# Designing a nanobody against a TNT-related protein

The target is the glycohydrolase toxin TNT-related protein from Buchananella hordeovulneris.

Target sequence: MEEVSVNWAPNRGLIPGTEQLFTRLADFTAAFGDIVDRVGHPGGRFFEVQVNGRPLTIGQRAIDPRRAVEPLYRYRIVDLPPGWAIRVGTIAPALGGRGGGTQIQILDQLGGAKTALALVDKGVLVSWPTSR

Starting nanobody, numbered sequentially like the target: QVQLVESGGGLVQPGGSLRLSCAASGINFRASVVGWYRQAPGKQRELVARSFSVKYLQYADSVKGRFTISRDNDKSTVYLQMNSLKPEDTAVYYCNIASSDGEDDEPEYSWGQGTQVTVSS

Structure prediction before any mutation:
């Protein structure tokens, strides 16, 4: 069978060996809190953990600096359905950023990483108003 | 384009063993969640075993201690070693790959065509 080579980011852009998997929300929350955010619209499936109520910098997220103009969306994780999981890793340096932030994805019962919109619709995430 | 090639099914006596393989192409296998599911006639498809990574594995209660999932990320292949097979393990076995890499909005799910496992004396 011929192997098809594609231009994938190494280890999903995460530092090797930093992967953690949580199947119980309480275990995740004890380690990382329950507040995550995302630069960009809710059709995306990567989130970063806030530290002490503060969003990560663009450099800690190691994303394209041009995305600094995109809105920041914040969410609280309120449920993790049976058979679902939270996958966690430490962001590697990239795109001029130092990395070091904690990135997550929320995986359904088939292991598919769900979008913020789908997670809100399912009741896994609650969206956060930016102001009163 | 994702392609999955399953192999290793067949007819075996109770207590026997089989090893299923599922080779993938066209996907970032290392970043993917891969798993084995089965469907017996008249039943719904059910989880058998799932690999979130080399380190994090999950099994259905009915197969714990008898079946082992493993993956070879360098060969883009997931395996299911099935030992101590019982008649109730008779089913079509499917591999599934769920992509959670990239910034696309929706996950992509790919299923193999299935391979028959029959456990009969």
């Amino acid at each position: 069978m011929e192997e098809v080579s594609v231009n994938w980011a190494p280890n999903r852009g995460l530092i090797p060996g930093t992967e953690q998997l949580f199947t119980r929300l309480a275990d995740f929350t004890a380690a990382f809190g329950d507040i995550v955010d995302r630069v960009g619209h809710p059709g995306g499936r990567f989130f970063e953990v806030q530290v002490n109520g503060r969003p990560l910098t663009i450099g800690q997220r190691a994303i394209d600096p041009r995305r600094a103009v995109e809105p920041l969306y914040r969410y609280r994780i309120v449920d993790l359905p049976p058979g679902w999981a939270i996958r966690v890793g430490t962001i590697a340096p990239a795109l001029g950023g130092r990395g070091g932030g904690t990135q997550i994805q929320i995986l359904d019962q088939l292991g598919g990483a769900k979008t913020a919109l789908a997670l809100v619709d399912k009741g896994v995430l609650v969206s956060w108003p930016t102001s009163r | 384009q994702v392609q999955l090639v399953e192999s290793g099914g067949g007819l075996v006596q109770p207590g026997g063993s089989l090893r299923l393989s599922c080779a993938a192409s066209g996907i970032n296998f290392r970043a993917s969640v891969v798993g084995w599911y089965r469907q017996a006639p008249g039943k719904q498809r059910e989880l058998v075993a799932r690999s979130f990574s080399v380190k994090y594995l999950q099994y259905a209660d009915s197969v714990k201690g008898r079946f082992t999932i493993s993956r070879d990320n360098d060969k883009s292949t997931v395996y299911l070693q099935m030992n101590s097979l019982k008649p109730e393990d008779t089913a079509v076995y499917y591999c599934n790959i769920a992509s959670s890499d990239g910034e696309d909005d929706e996950p992509e799910y790919s299923w193999g065509q299935g391979t028959q496992v029959t456990v009969s004396s």

All structures and binding outcomes here are computed predictions, untested by experiment.

## Glu106Asn and Tyr109Phe

If we introduce Glu106Asn and Tyr109Phe, does predicted binding go down? Yes, it drops sharply. In the binder's CDR3, Tyr109 hydrogen-bonds to target Asp108 and rests against Leu110 and Gly112, while Glu106 only grazes the target. The variant has no reliable pose. Losing the tyrosine hydroxyl may matter, but this trial cannot separate the substitutions.

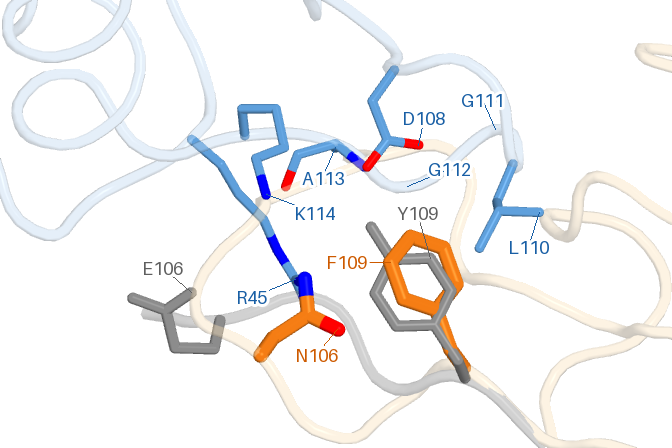
Tyr109Phe and Glu106Asn overlaid on the earlier pose near target Asp108, Leu110 and Lys114, with old side chains gray, new ones orange and target residues blue. Here and below, any dashes link polar atoms that lie close in one sampled model; only those that persist from model to model count as bonds in the text.

## Tyr56Trp

How is predicted binding affected by Tyr56Trp? Negatively. Tyr56, in CDR2, lies against target Glu19, Gln20 and Leu21. With tryptophan the model finds no dependable placement, perhaps because the larger ring fits this patch poorly.

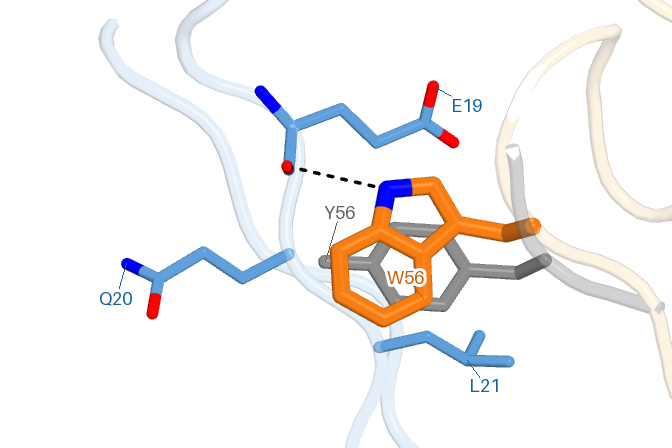
Tyr56Trp beside target Glu19, Gln20 and Leu21.

## Tyr56Leu

Might Tyr56Leu make this a weaker binder? Not weaker; stronger, in fact, by prediction. Leucine keeps only Gln20 of the tyrosine's target partners, and binder Phe52 and Ala98 lose some packing. The contacts do not explain the gain, though a smaller hydrophobic side chain may settle more easily here. This becomes the working design.

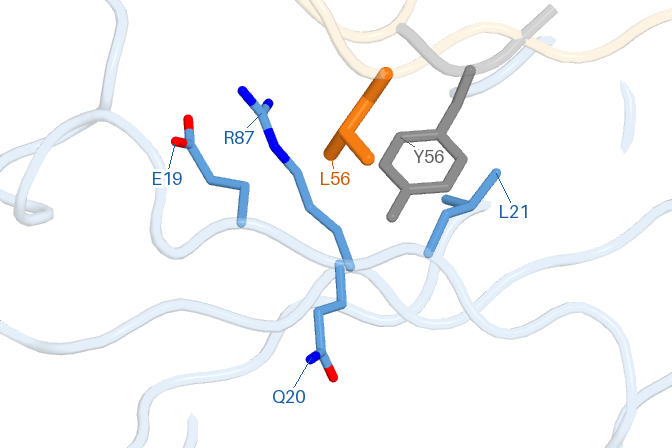
Tyr56Leu with target Glu19, Gln20, Leu21 and Arg87.

## Glu106Thr

Does the Glu106Thr variant hold onto the target as well as before? No, it is predicted to hold on less well. In the working design, Glu106 now forms a salt bridge with target Lys114 and a hydrogen bond with Thr115. Threonine, shorter and uncharged, makes no lasting contact, which probably explains the decline.

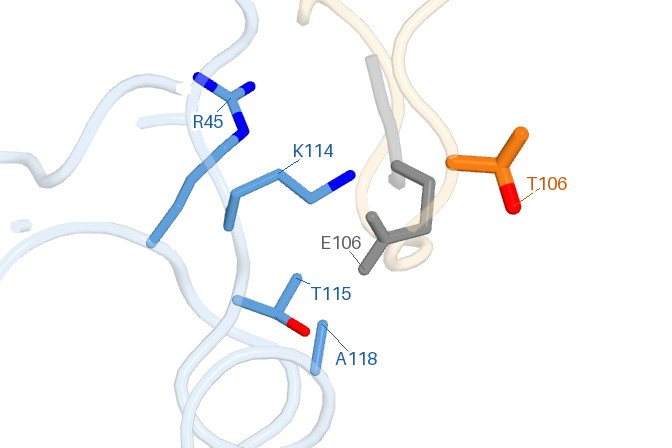
Glu106Thr near target Lys114 and Thr115.

## Ala98Tyr and Glu103Gln

With Ala98Tyr and Glu103Gln in CDR3, does modelled binding fall? Yes, steeply. Ala98 skims the target from Leu110 to Gly112, and Glu103 forms a salt bridge with target Arg38. No trustworthy pose emerges for the variant. Crowding by tyrosine, the lost charge, or both could be responsible.

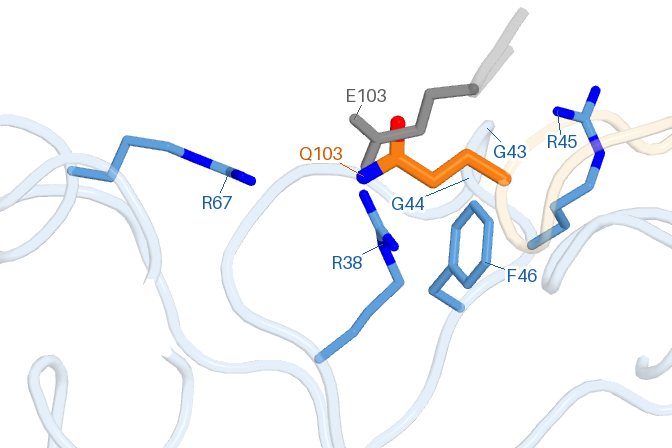
Glu103Gln overlaid on the earlier pose near target Arg38, Arg45 and Arg67.

## Ala31Tyr

How is predicted binding affected by Ala31Tyr? It isn't, really. This CDR1 residue hydrogen-bonds to target Arg12 through its backbone, which tyrosine does equally well. Elsewhere, binder Asp104 gains contact with target His41, and Phe52 loses a backbone hydrogen bond to target Arg87. The working design keeps alanine.

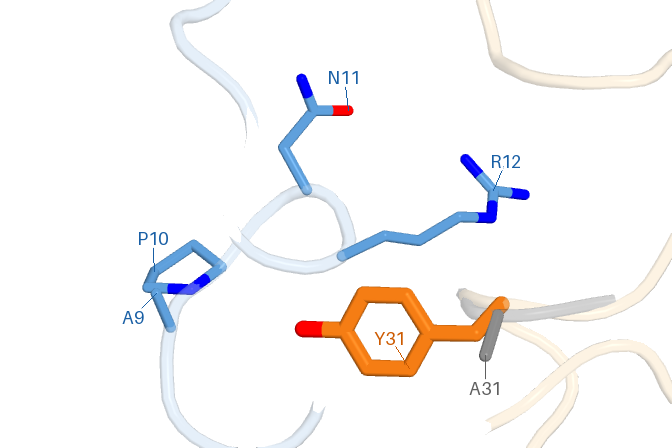
Ala31Tyr beside target Pro10, Asn11 and Arg12.

## Phe52Tyr and Tyr109Trp

Would Phe52Tyr with Tyr109Trp make a weaker binder? Yes, a much weaker one is predicted. Phe52, in CDR2, nestles against target Leu21 and Leu107, while Tyr109 bonds to target Asp108. The variant cannot be placed with confidence. A hydroxyl among leucines could be costly, as could a bulkier ring at 109.

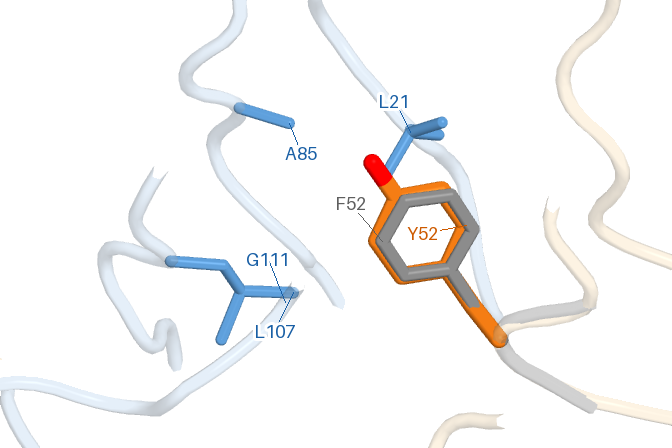
Phe52Tyr overlaid on the earlier pose near target Leu21, Ala85 and Leu107.

## Tyr109Asn

Does the Tyr109Asn variant grip the target as well as before? No, its predicted hold is far poorer. Tyrosine both hydrogen-bonds to target Asp108 and packs against Asp108, Leu110 and Gly112. Asparagine yields no reliable pose. It can form hydrogen bonds, but probably lacks the necessary reach and flat surface.

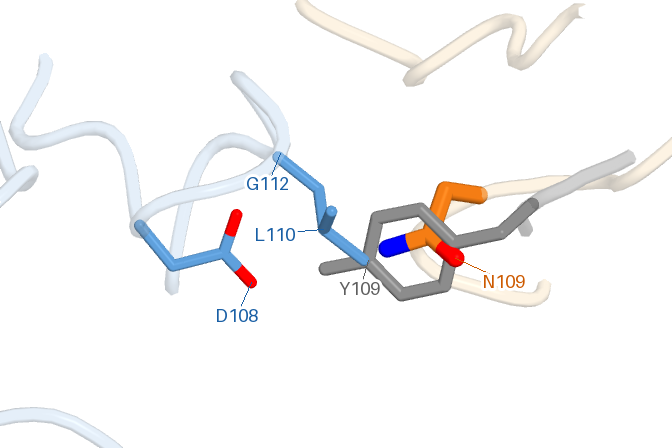
Tyr109Asn beside target Asp108, Leu110 and Gly112.

## Ser100Thr and Asp104Tyr

If we introduce Ser100Thr and Asp104Tyr, does predicted binding go down? No, it goes up. Both original CDR3 residues only brush the target in the working design. Thr100 hydrogen-bonds to target Arg87, bonds through its backbone to Gln105, and touches Ala113. Tyr104 lies against target His41, Gly43 and Gly44, where glycines leave backbone accessible to a flat ring. Either could bring the gain, and both enter the working design.

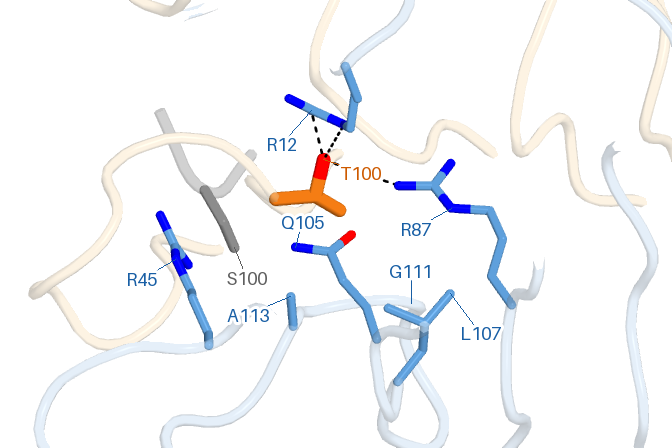
Ser100Thr with target Arg87, Gln105 and Ala113.

## Phe52Leu and Pro107Leu

What do Phe52Leu and Pro107Leu do to predicted binding? They weaken it greatly. Binder Leu52 keeps target Leu21 and packs on Arg87, but loses the target's Leu107. In CDR3, proline lies along target Gly112, Ala113 and Lys114, and its replacement loses Lys114. Binder Thr100 also loses its hydrogen bond to target Arg87. Thinner packing or a looser loop could be the cause.

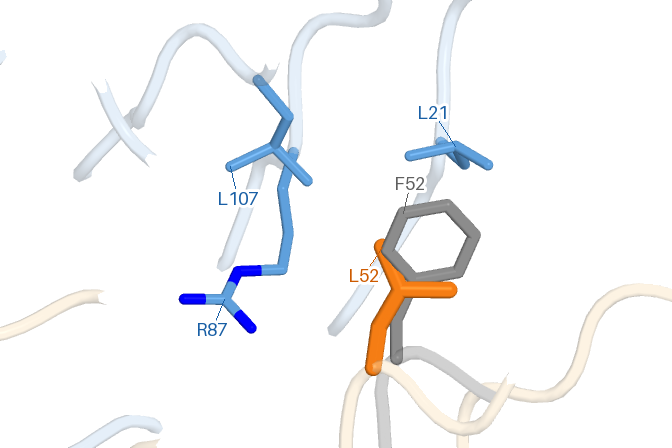
Phe52Leu among target Leu21, Arg87 and Leu107.

## Arg30Gly and Tyr109Val

Might Arg30Gly with Tyr109Val give a weaker binder? Yes, far weaker in the prediction. Arg30, in CDR1, hardly meets target Glu2, whereas Tyr109 is firmly engaged with target Asp108, Leu110 and Gly112. No credible pose results. Losing the ring and hydroxyl seems the likelier cause, although glycine could also loosen CDR1.

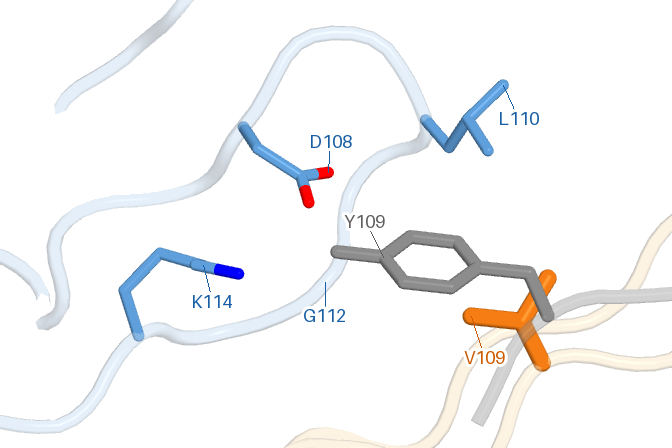
Tyr109Val near target Asp108, Leu110 and Gly112.

## Leu56Arg and Pro107Arg

Does the variant with Leu56Arg and Pro107Arg hold on as well as before? No, it is expected to hold far less well. Leu56 now touches target Gln20, Leu21 and Arg87, and Pro107 lies against target Gly112 through Lys114. The variant's placement is uncertain. Each arginine would bring positive charge near a positive target residue, so repulsion is plausible at either site.

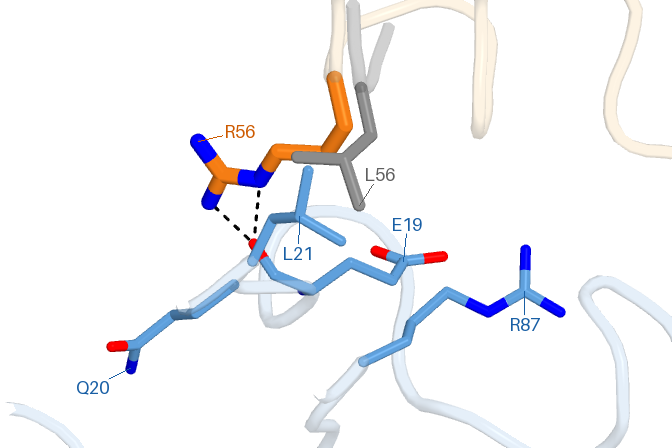
Leu56Arg near target Glu19, Gln20, Leu21 and Arg87.

## Val33Ile

If we make Val33Ile in CDR1, does computed binding drop? Yes, sharply. Both side chains touch target Gly111, but the surroundings shift. Binder Leu56, Ala98 and Ser99 lose contacts with target Arg87, Gly111 and Ala113 respectively, while CDR3 gains others with target Arg38, Arg45 and Phe46. The extra carbon may disturb a snug fit, though the contacts hardly explain so large a loss.

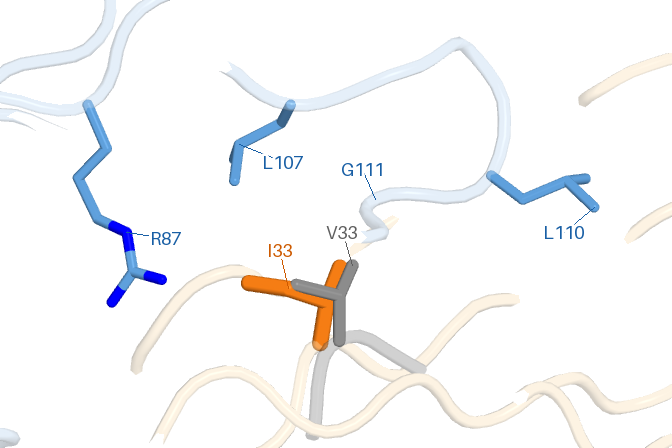
Val33Ile beside target Leu110 and Gly111.

## Glu106Leu

How does Glu106Leu affect predicted binding? Very negatively. Glutamate pairs with target Lys114 and both hydrogen-bonds to and packs against Thr115. Leucine's side chain can make neither polar interaction, and no convincing pose remains. As with threonine, losing the acidic group is the likely problem.

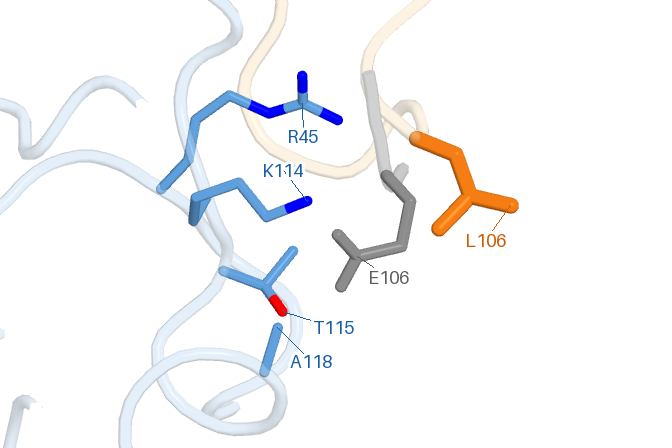
Glu106Leu near target Lys114 and Thr115.

## Gly26Ser and Phe52Ile

Would Gly26Ser and Phe52Ile make this a weaker binder? No, a stronger one is predicted. Neither glycine nor serine at CDR1 position 26 steadily touches the target. Ile52 gives up phenylalanine's backbone hydrogen bond to target Arg87 but packs against it, and keeps both Leu21 and Leu107, unlike the earlier leucine. Binder Leu56 loses its own contact with Arg87. Isoleucine's branched shape may suit the site, though serine could help indirectly. Both join the working design.

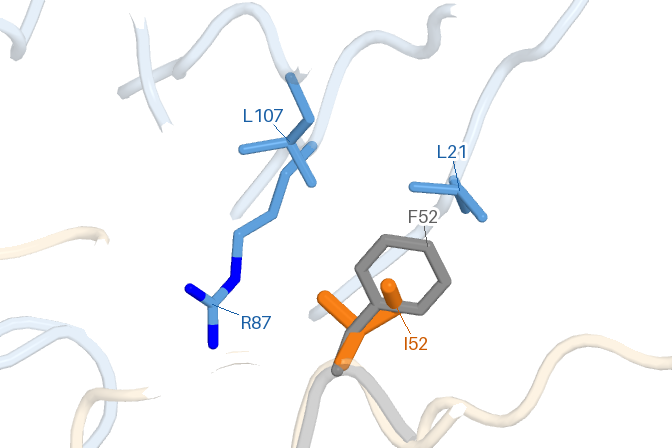
Phe52Ile among target Leu21, Arg87 and Leu107.

## Thr100Ser

Does the Thr100Ser variant still hold onto the target as well? Yes, and even better, by prediction. The restored serine trades threonine's contacts with target Gln105 and Ala113 for a hydrogen bond to Arg45. Binder Arg50 gains packing on target Leu110 and Gly111, and Tyr104 bonds to target Arg67, while binder residues 98, 99 and 101 lose contacts. Removing the methyl may let CDR3 resettle. The working design takes serine, and the result suggests that Tyr104 drove the earlier paired gain.

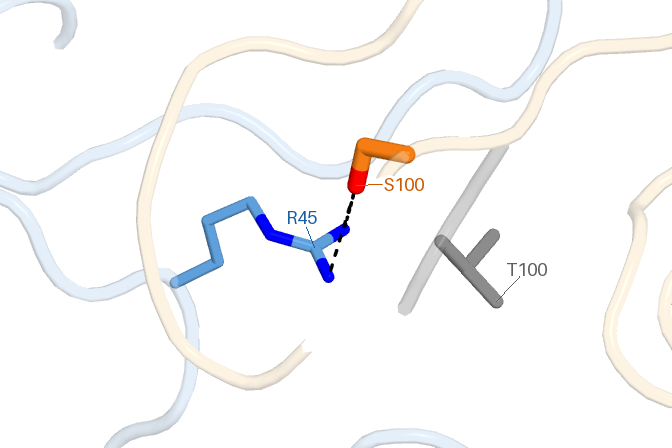
Thr100Ser beside target Arg45, with the old binder laid onto the new pose.

## Leu56Thr and Pro107Val

If we introduce Leu56Thr and Pro107Val, does predicted binding go down? Yes, by a large margin. Thr56 gains a hydrogen bond to target Glu19 but loses leucine's packing on Gln20 and Leu21. Val107 keeps target Gly112 but loses Ala113 and Lys114. Despite some new contacts elsewhere, CDR3 sheds hydrogen bonds to target Gly43 and Arg45. Either substitution could be responsible, and neither is kept.

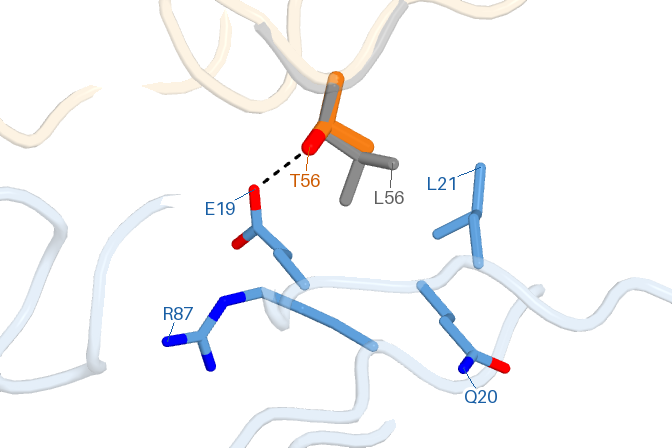
Leu56Thr with target Glu19, Gln20 and Leu21.

## What the predictions favor

The best design carries Gly26Ser, Phe52Ile, Tyr56Leu and Asp104Tyr, with position 100 back to serine. Its predicted binding is far better than the start's, and its interface is modelled with confidence.

Final sequence: QVQLVESGGGLVQPGGSLRLSCAASSINFRASVVGWYRQAPGKQRELVARSISVKLLQYADSVKGRFTISRDNDKSTVYLQMNSLKPEDTAVYYCNIASSDGEYDEPEYSWGQGTQVTVSS

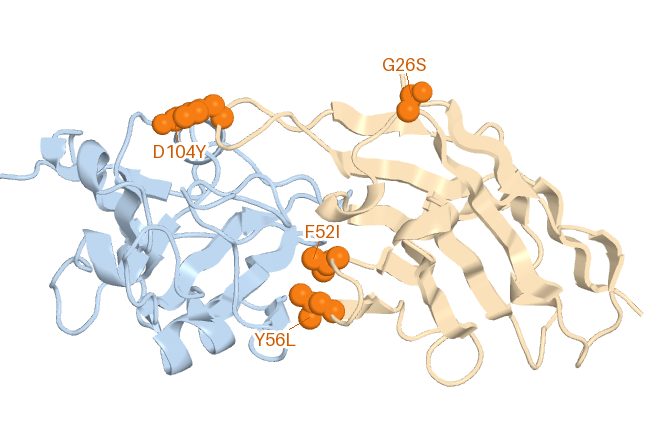
The final complex, with the target pale blue, the binder pale orange and side chains that differ from the start as orange spheres.

The predictions favor a CDR3 that answers the target's positive charges with acids: Glu103 for target Arg38 and Arg67, and Glu106 for Lys114 and Thr115. They favor a small hydroxyl-bearing residue at binder position 100, beside target Arg45, and tyrosine at 104, lying over target His41, Gly43 and Gly44 and bonding to Arg38 and Arg67.

The target's stretch from Asp108 to Lys114 is met by binder Val33, Tyr37, Arg50, Pro107, Tyr109 and Trp111, with Tyr109 supplying both a ring and a hydrogen bond. Around target Leu21, medium-sized aliphatic side chains fare best, namely isoleucine at binder position 52 and leucine at 56.

The models disfavor extra bulk at binder positions 33 and 56, removing the charge at 106, and replacing Tyr109. Keeping Ala98, Glu103 and Pro107 also looks prudent, although each was changed only alongside another residue.